Side-chain swaps in an antibody Fv against an antibiotic biosynthesis monooxygenase

The target, an antibiotic biosynthesis monooxygenase from Acetobacteraceae: MFTIVRKFRLTRGAAEEVARRVQEGFVPLLRELPGFRGYYLFDGGPDVLVSIRIFDTADEALASNETAANWIRDNILEFVKGMPEVMAGDVLVTASSLP

The starting Fv, heavy and light variable domains: VH: EVQLVQSGAEVKKPGASVKVSCKASGYKSTITYVYWVRQAPGQGLEWIGEIYPGSGTTNFNEKFKSRATLTVDTSTSTAYLELSSLRSEDTAVYYCARGLWFKYWGQGTLVTVSS VL: DIQMTQSPSSLSASVGDRVTITCKASQNVETGLAWFQQKPGKAPKGLIRSASTLQSGVPSRFSGSGSGTDFTLTISSLQPEDFATYYCQQLEDDTITFGQGTKVEIK

Computed backbone of the complex, before any changes:
């Protein structure tokens, strides 16, 4: 499995609206992608959101970047300040205890 | 429907403190700011400061920084502005606001400071 | 702090008039500017965000323009409910500042 992490800096007060648009518009697109395993978007502090995308393979994860870039441009670019910070890599350890 | 309901009018003497509350109903976000703005009689709007409920991080207009305290009780969705060392020029209507681009406003709280 | 200067401070106009209000920032605020309407005894109401984007439910006779330091609010055909005080607001930097307001009165 492979993960892509992006840290977004946003315009003042935009985090709630961005999260709503991601839930309603982006998540459905991700579910259609080959190898998609999971997505998390979490509160990184004032005007910061952090996204985590998880795929079966590195190729599938990296291929998802075009889908993400297009969706961001068309739906939330007005709220994004500067370039997102990006980390990506192989998942070395997995664990879950969800009920 | 989102509503911001503020505490009632206050009359204070110079040197006292006041604490204004702002309760959100239909809105429990921890990732949107609570803003505080005041308006003296016949005057314009003046930003006091803001608080990010998720972390409690605050930012202030420098004019108020030494006298203003912002807090949030997330369990009750209530924000508070406390302003100390009151002066007659602090007489104003105090507003809370929330949401992207100040979408939601409270009804205002009149604070009168007179000797 | 970034100073916001509105012009004019007040104006008189008739129903149907085109009204233009300007706002000048002391520093570049890019498009981090909003416009608000306030009626006596009421809280302000948002009209324009990001310099030119109309807020939901605001009539199309309202429009905003500009970027950087010079901004304009236009009411293309003034209606009776538009007699109010208008404020610009910058929220580009760590502080938030309002213009001093422009009162629009019936002639």
């Amino acid at each position: 499995m492979f993960t892509i992490v992006r840290k977004f800096r946003l315009t003042r007060g935009a985090a709630e609206e961005v999260a709503r648009r991601v839930q309603e518009g982006f998540v459905p697109l991700l579910r259609e992608l080959p190898g998609f395993r999971g997505y998390y978007l979490f509160d990184g502090g004032p005007d910061v959101l952090v996204s985590i995308r998880i795929f079966d393979t590195a190729d599938e994860a990296l291929a998802s970047n075009e889908t993400a870039a297009n969706w961001i441009r068309d739906n939330i670019l007005e709220f994004v300040k500067g370039m997102p910070e990006v980390m990506a890599g192989d998942v070395l350890v997995t664990a879950s205890s969800l009920p | 429907e989102v509503q911001l309901v503020q505490s009632g009018a206050e009359v204070k003497k110079p040197g006292a403190s006041v604490k204004v509350s702002c309760k959100a109903s239909g809105y429990k976000s921890t990732i949107t700011y609570v803003y505080w703005v005041r308006q003296a009689p016949g005057q314009g709007l003046e930003w006091i400061g803001e608080i990010y409920p998720g972390s409690g991080t605050t930012n202030f207009n420098e004019k108020f920084k030494s006298r203003a305290t912002l807090t949030v009780d997330t369990s009750t969705s209530t924000a508070y502005l406390e302003l100390s060392s009151l002066r007659s020029e602090d007489t104003a209507v105090y507003y809370c606001a929330r949401g992207l681009w100040f979408k939601y406003w409270g009804q205002g709280t009149l604070v009168t400071v007179s000797s | 702090d970034i100073q916001m200067t509105q012009s004019p401070s007040s104006l008189s106009a008739s129903v149907g008039d085109r009204v233009t209000i300007t706002c000048k920032a002391s520093q570049n605020v890019e498009t981090g500017l909003a416009w608000f309407q306030q009626k006596p005894g009421k809280a302000p109401k948002g009209l324009i965000r990001s310099a030119s984007t109309l807020q939901s439910g605001v009539p199309s006779r309202f429009s905003g323009s500009g970027s950087g330091t010079d901004f304009t609010l236009t009411i293309s055909s003034l209606q009776p409910e538009d007699f109010a005080t208008y404020y610009c607001q910058q929220l580009e930097d760590d502080t938030i500042t309002f213009g001093q307001g422009t009162k629009v009165e019936i002639k």

The site takes in the target's R12 and G13 loop, the helix from A14 to R21, the stretch from D43 to L49, and E78, F79 and K81. Heavy CDR1 lies against E16, and heavy CDR2 faces D43, G45 and P46. Both chains surround target R12, which forms a salt bridge with heavy E50 and hydrogen bonds with the light CDR3 backbone. Light R49 pairs with target E78, and light E92 with target K81.

Numbering is sequential along each chain. Residues marked heavy or light are the antibody's, and their partners are the target's. All structures and binding effects here come from computation, not experiment. Each mutant is built on and compared with the current lead, initially the starting Fv.

The first mutant is heavy Y35->N/Y52->K. Heavy Y35 rests against R12, while heavy Y52 covers D43, G45 and P46 and hydrogen bonds to D43 and the G45 backbone. Relative to the current lead, the pair greatly weakens the predicted association. No reliable pose emerges, so there are no new contacts to read. Losing two broad rings presumably removes too much surface, though the blame can't be divided. Both tyrosines stay.

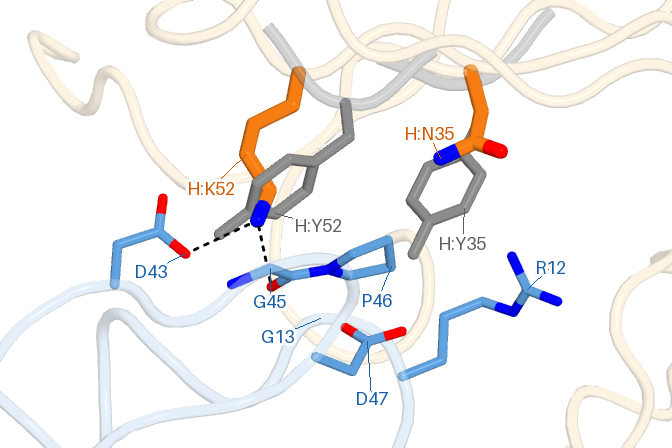
Heavy Y52->K/Y35->N near target R12, G13, D43, G45, P46 and D47, with old side chains in gray, new ones in orange and target residues in blue. The close-ups each come from a single predicted structure, whose polar contacts are dashed; the text counts only contacts that most of the models share.

Next is heavy T32->N/light D93->Y. Heavy T32 leans on E16, and light D93 hydrogen bonds to R12 through its backbone. This mutant is predicted to bind about the same as the current lead. The asparagine makes a hydrogen bond to E16, and the tyrosine keeps the backbone bond. An exposed hydrogen bond may gain little because it replaces bonds to water. Neither swap is kept.

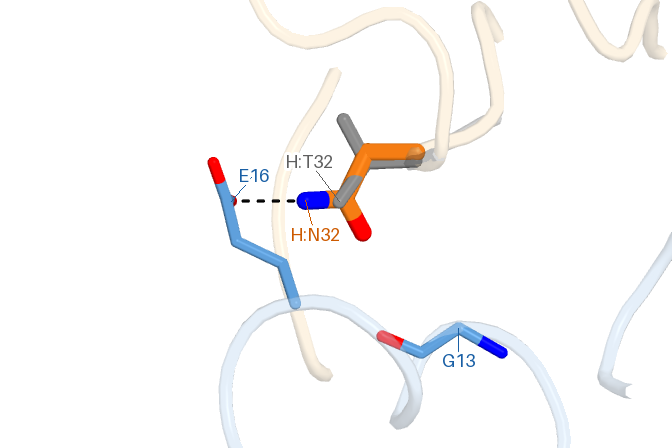
Heavy T32->N beside target G13 and E16.

In heavy G54->S/light D93->G, the heavy glycine starts with no stable target contact, and the light aspartate has its backbone bond to R12. With these swaps, the Fv is expected to bind more strongly. Heavy S54 hydrogen bonds to D43, light G93 retains the bond to R12, and light L91 now touches R12 and adds another backbone bond. Light R49 also loses its close approach to the like-charged R21. A small hydroxyl suits a carboxylate, and glycine may let the light loop settle around the arginine, but either swap could be responsible. This becomes the current lead.

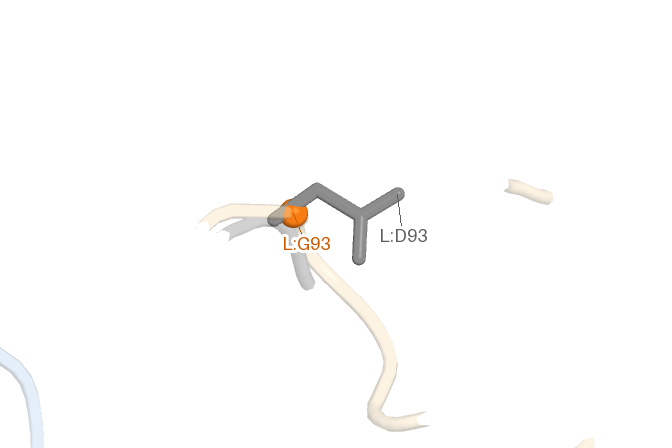
Light D93->G, with no target residue close enough to be drawn.

Heavy S55->T/T57->S moves a methyl group along CDR2, where heavy S55 grazes P46 and heavy T57 sits against it. The pair probably makes no difference to predicted binding. The new threonine brushes G45 and P46, and the new serine only skims P46. These look like tolerant edge positions, and the lead is unchanged.

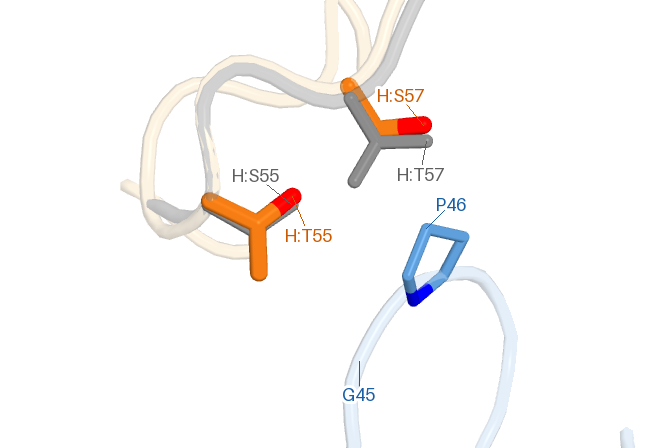
Heavy S55->T/T57->S beside target G45 and P46.

Then comes heavy P53->I/light D94->E. The proline has no lasting target contact, and light D94 bonds to R12 through its backbone. The variant binds better, according to the prediction. Heavy I53 still makes no steady contact and light E94 keeps the same bond, while heavy T32 loses its contact with E16 and heavy Y52 its hydrogen bond to D43. The contacts don't explain the gain, although removing a proline could relax the loop. Both swaps go into the current lead.

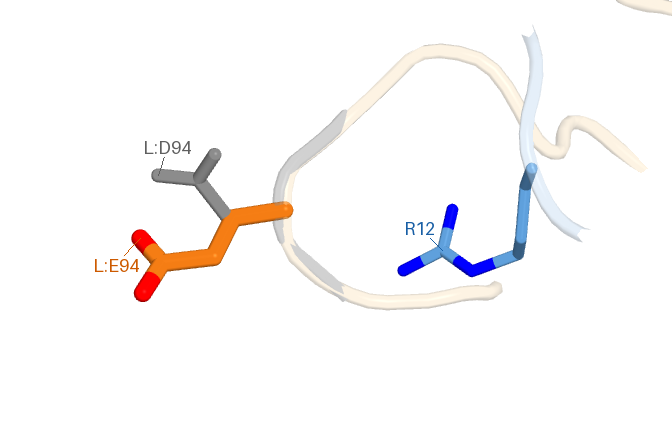
Light D94->E beside target R12.

Heavy I31->L/S54->Y changes two neighbors of D43. Heavy I31 nestles against A15, E16 and D43, and heavy S54 hydrogen bonds to D43. Relative to the current lead, the modelled association is much weaker. Leucine loses A15, and tyrosine presses on D43 without the serine's bond. Heavy Y52 regains its bond to D43 but slips off G45. A large ring may crowd this corner, though the differently branched leucine could contribute too. The mutant is dropped.

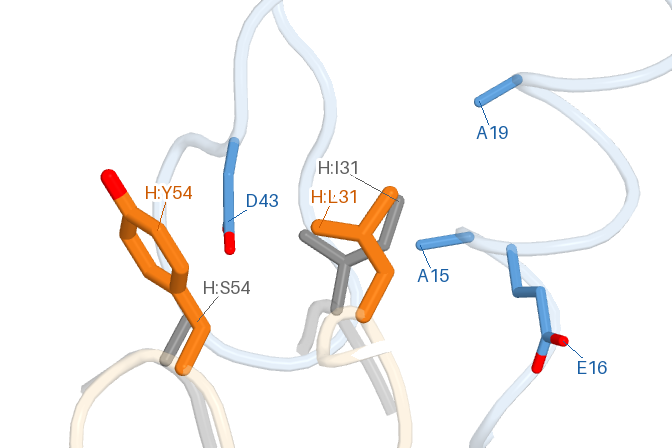
Heavy I31->L/S54->Y with target A15, E16, A19 and D43.

In light G32->A/I96->V, the glycine makes no steady target contact and the isoleucine lies against R12. Compared with the current lead, predicted binding is about the same. Alanine doesn't engage the target either, and valine still reaches R12, so the slightly shorter hydrophobic side chain seems sufficient. The lead stays as it is.

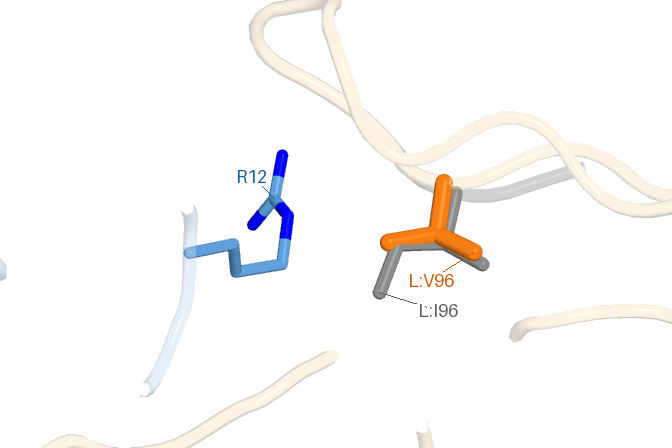
Light I96->V next to target R12.

Heavy Y27->R/L100->N replaces a tyrosine that touches and hydrogen bonds to E16, and a leucine that sits against G13, A14 and F79. Edited this way, the Fv is expected to bind less strongly. The arginine finds no stable partner, despite the acidic E16, and the asparagine only brushes R12, G13 and F79. A polar amide is a plausible misfit for that nonpolar patch, but the lost E16 contact may also count. Neither swap is carried forward.

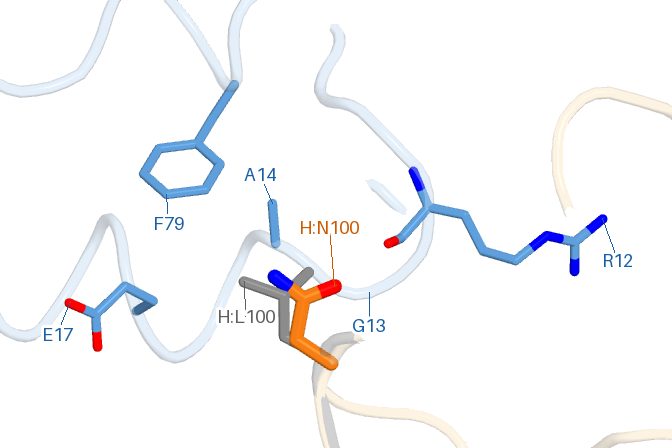
Heavy L100->N with target R12, G13, A14, E17 and F79.

Now take heavy I31->T/light G93->E. Heavy I31 contacts A15, E16 and D43, and light G93 has the backbone bond to R12. The combination is predicted to impair binding. Threonine keeps only D43, heavy S29 picks up a hydrogen bond to E16, and light E93 preserves the backbone bond. Reduced packing may matter, but so may putting an acid back into an already acidic light loop, and the contacts can't settle which. The current lead stands.

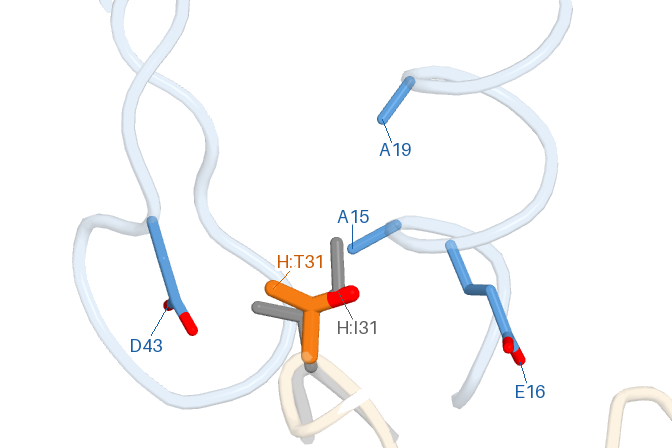
Heavy I31->T with target A15, E16, A19 and D43.

Heavy K103->A/light I96->V combines a lysine that has no steady target contact with the isoleucine beside R12. The variant binds about equally in the prediction. Alanine stays clear of the target and valine again holds its R12 contact, suggesting that the lysine adds little to the interface. Neither swap is adopted.

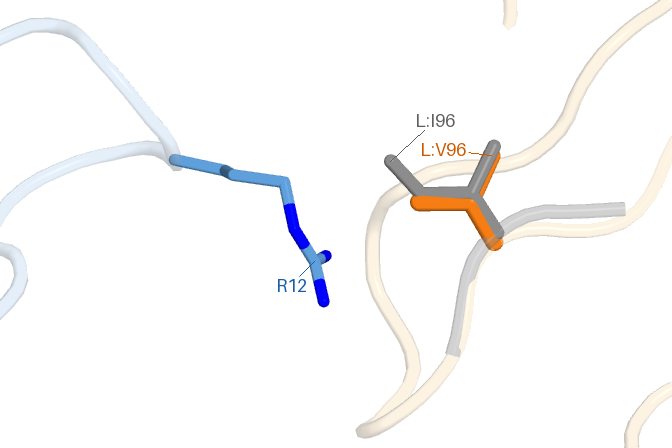
Light I96->V and target R12.

Heavy Y33->W/W101->G adds one tryptophan and removes another. Heavy Y33 lies against R12, G13 and D47 and hydrogen bonds to D47, while heavy W101 has no consistent target contact. Relative to the current lead, the pair strengthens the computed association. Heavy W33 trades R12 and G13 for P46 and keeps both the packing and the bond at D47. Heavy L100 gains E17, although heavy Y27 loses its hydrogen bond to E16 and light R49 is near R21 again. An indole offers proline a broad face and aspartate an NH donor, and glycine may free CDR3 to shift, so either could help. This is the new current lead.

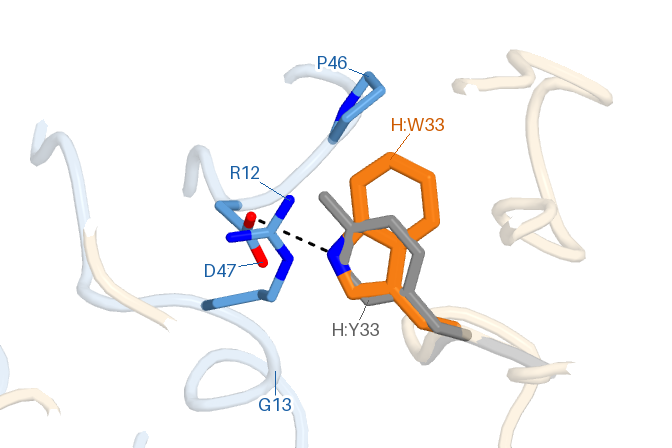
Heavy Y33->W with target R12, G13, P46 and D47.

In heavy S54->D/S55->A, the first serine hydrogen bonds to D43 and the second just grazes P46. This mutant is predicted to bind far worse than the current lead. Alanine grazes P46 much as before, but the aspartate replaces a hydrogen bond with a negative charge next to D43. Repulsion between the carboxylates is the likeliest cause, and both serines stay.

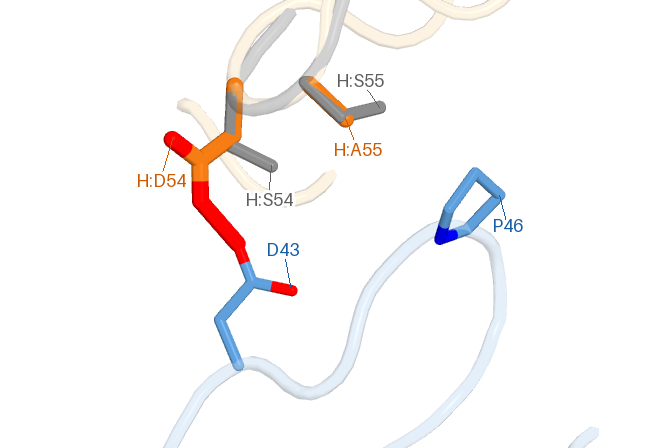
Heavy S54->D/S55->A with target D43 and P46.

Heavy I31->S/light I96->V trims the isoleucine touching A15, E16 and D43, along with the one touching R12. With these swaps, the Fv should bind just as strongly, going by the model. Serine gives up A15 and E16 but touches and hydrogen bonds to D43, and valine still meets R12. The new bond may offset the lost packing, which would fit threonine faring worse without such a bond, though its partner swap differed. The lead is retained.

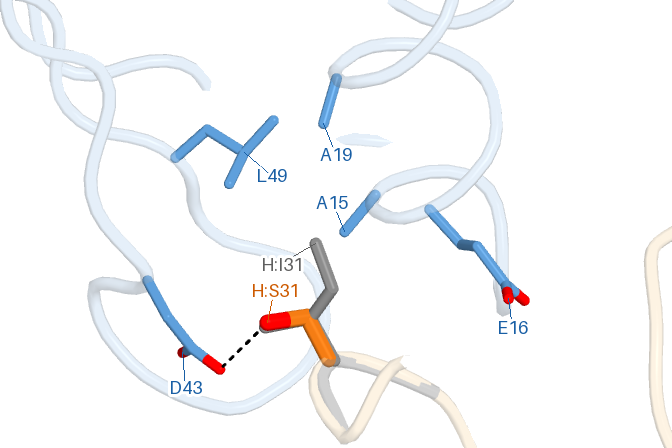
Heavy I31->S with target A15, E16, A19, D43 and L49.

For heavy S29->K/Y52->L, the serine starts against E16 and the tyrosine over G45 and P46. The pair sharply impairs predicted binding. Lysine touches E16 without forming a salt bridge, and leucine reaches P46 but not G45. Heavy Y27 and T32 recover a hydrogen bond and a contact with E16, respectively. Both replacements of heavy Y52 come with large predicted losses, suggesting that its flat ring suits the glycine and proline surface, though neither is tested alone. The mutant is dropped.

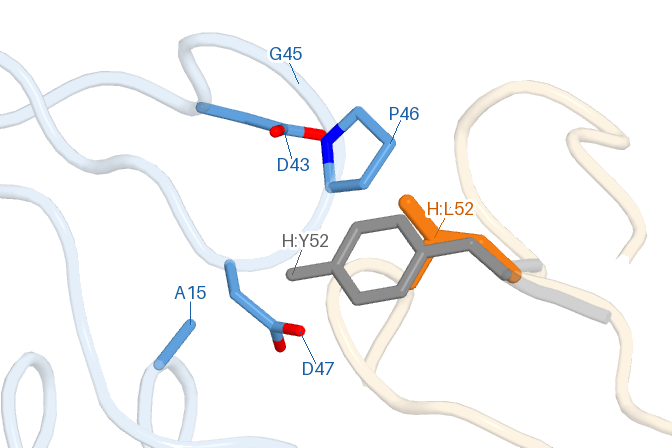
Heavy Y52->L with target A15, D43, G45, P46 and D47.

Heavy Y27->T/I31->V shrinks the tyrosine resting on E16 and the isoleucine against A15, E16 and D43. The variant is expected to bind about equally well. Threonine hydrogen bonds to E16, and valine keeps all the isoleucine's partners while adding a backbone-to-backbone bond with E16. Smaller residues seem acceptable here when they stay engaged. The current lead remains.

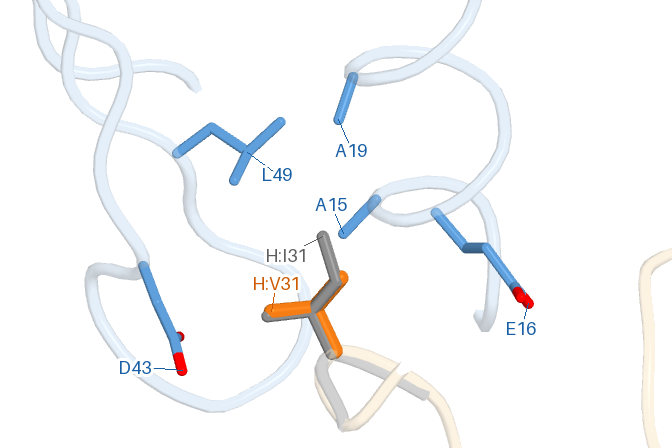
Heavy Y27->T/I31->V is shown at the I31->V swap, with target A15, E16, A19, D43 and L49.

The best design overall carries heavy Y33->W/P53->I/G54->S/W101->G and light D93->G/D94->E. It is predicted to bind far better than the starting Fv, with a confidently modelled interface.

Its sequence: VH: EVQLVQSGAEVKKPGASVKVSCKASGYKSTITWVYWVRQAPGQGLEWIGEIYISSGTTNFNEKFKSRATLTVDTSTSTAYLELSSLRSEDTAVYYCARGLGFKYWGQGTLVTVSS VL: DIQMTQSPSSLSASVGDRVTITCKASQNVETGLAWFQQKPGKAPKGLIRSASTLQSGVPSRFSGSGSGTDFTLTISSLQPEDFATYYCQQLEGETITFGQGTKVEIK

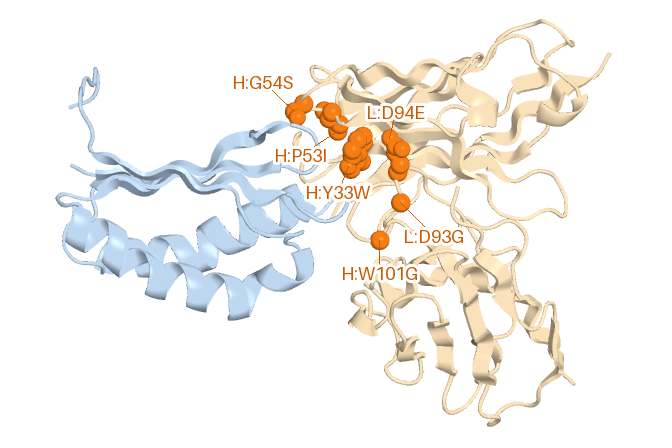
The final complex, with the target in pale blue, the Fv in pale orange and side chains that differ from the start as orange spheres.

For this target, the predictions favor enclosing R12 with an acid at heavy 50, a ring at heavy 35, isoleucine or valine at light 96, and backbone bonds from light 91, 93 and 94. The best design has glycine at light 93 and glutamate at light 94. Its salt bridges from light R49 to E78 and light E92 to K81 persist but are never tested by a swap.

Around G45, P46 and D47, they favor aromatics, with tyrosine at heavy 52 and tryptophan at heavy 33. Target D43 appears to want a small neutral donor, such as serine at heavy 54, and the A14 and F79 patch a hydrophobic residue like heavy L100. Heavy 31 accepts isoleucine, valine or a serine that bonds to D43. The predictions argue against an acid or a bulky ring at heavy 54, against giving up the ring at heavy 52, and against counting on a positive charge near E16 to find a salt bridge. Since every swap comes with a partner, these single-position preferences remain inferences.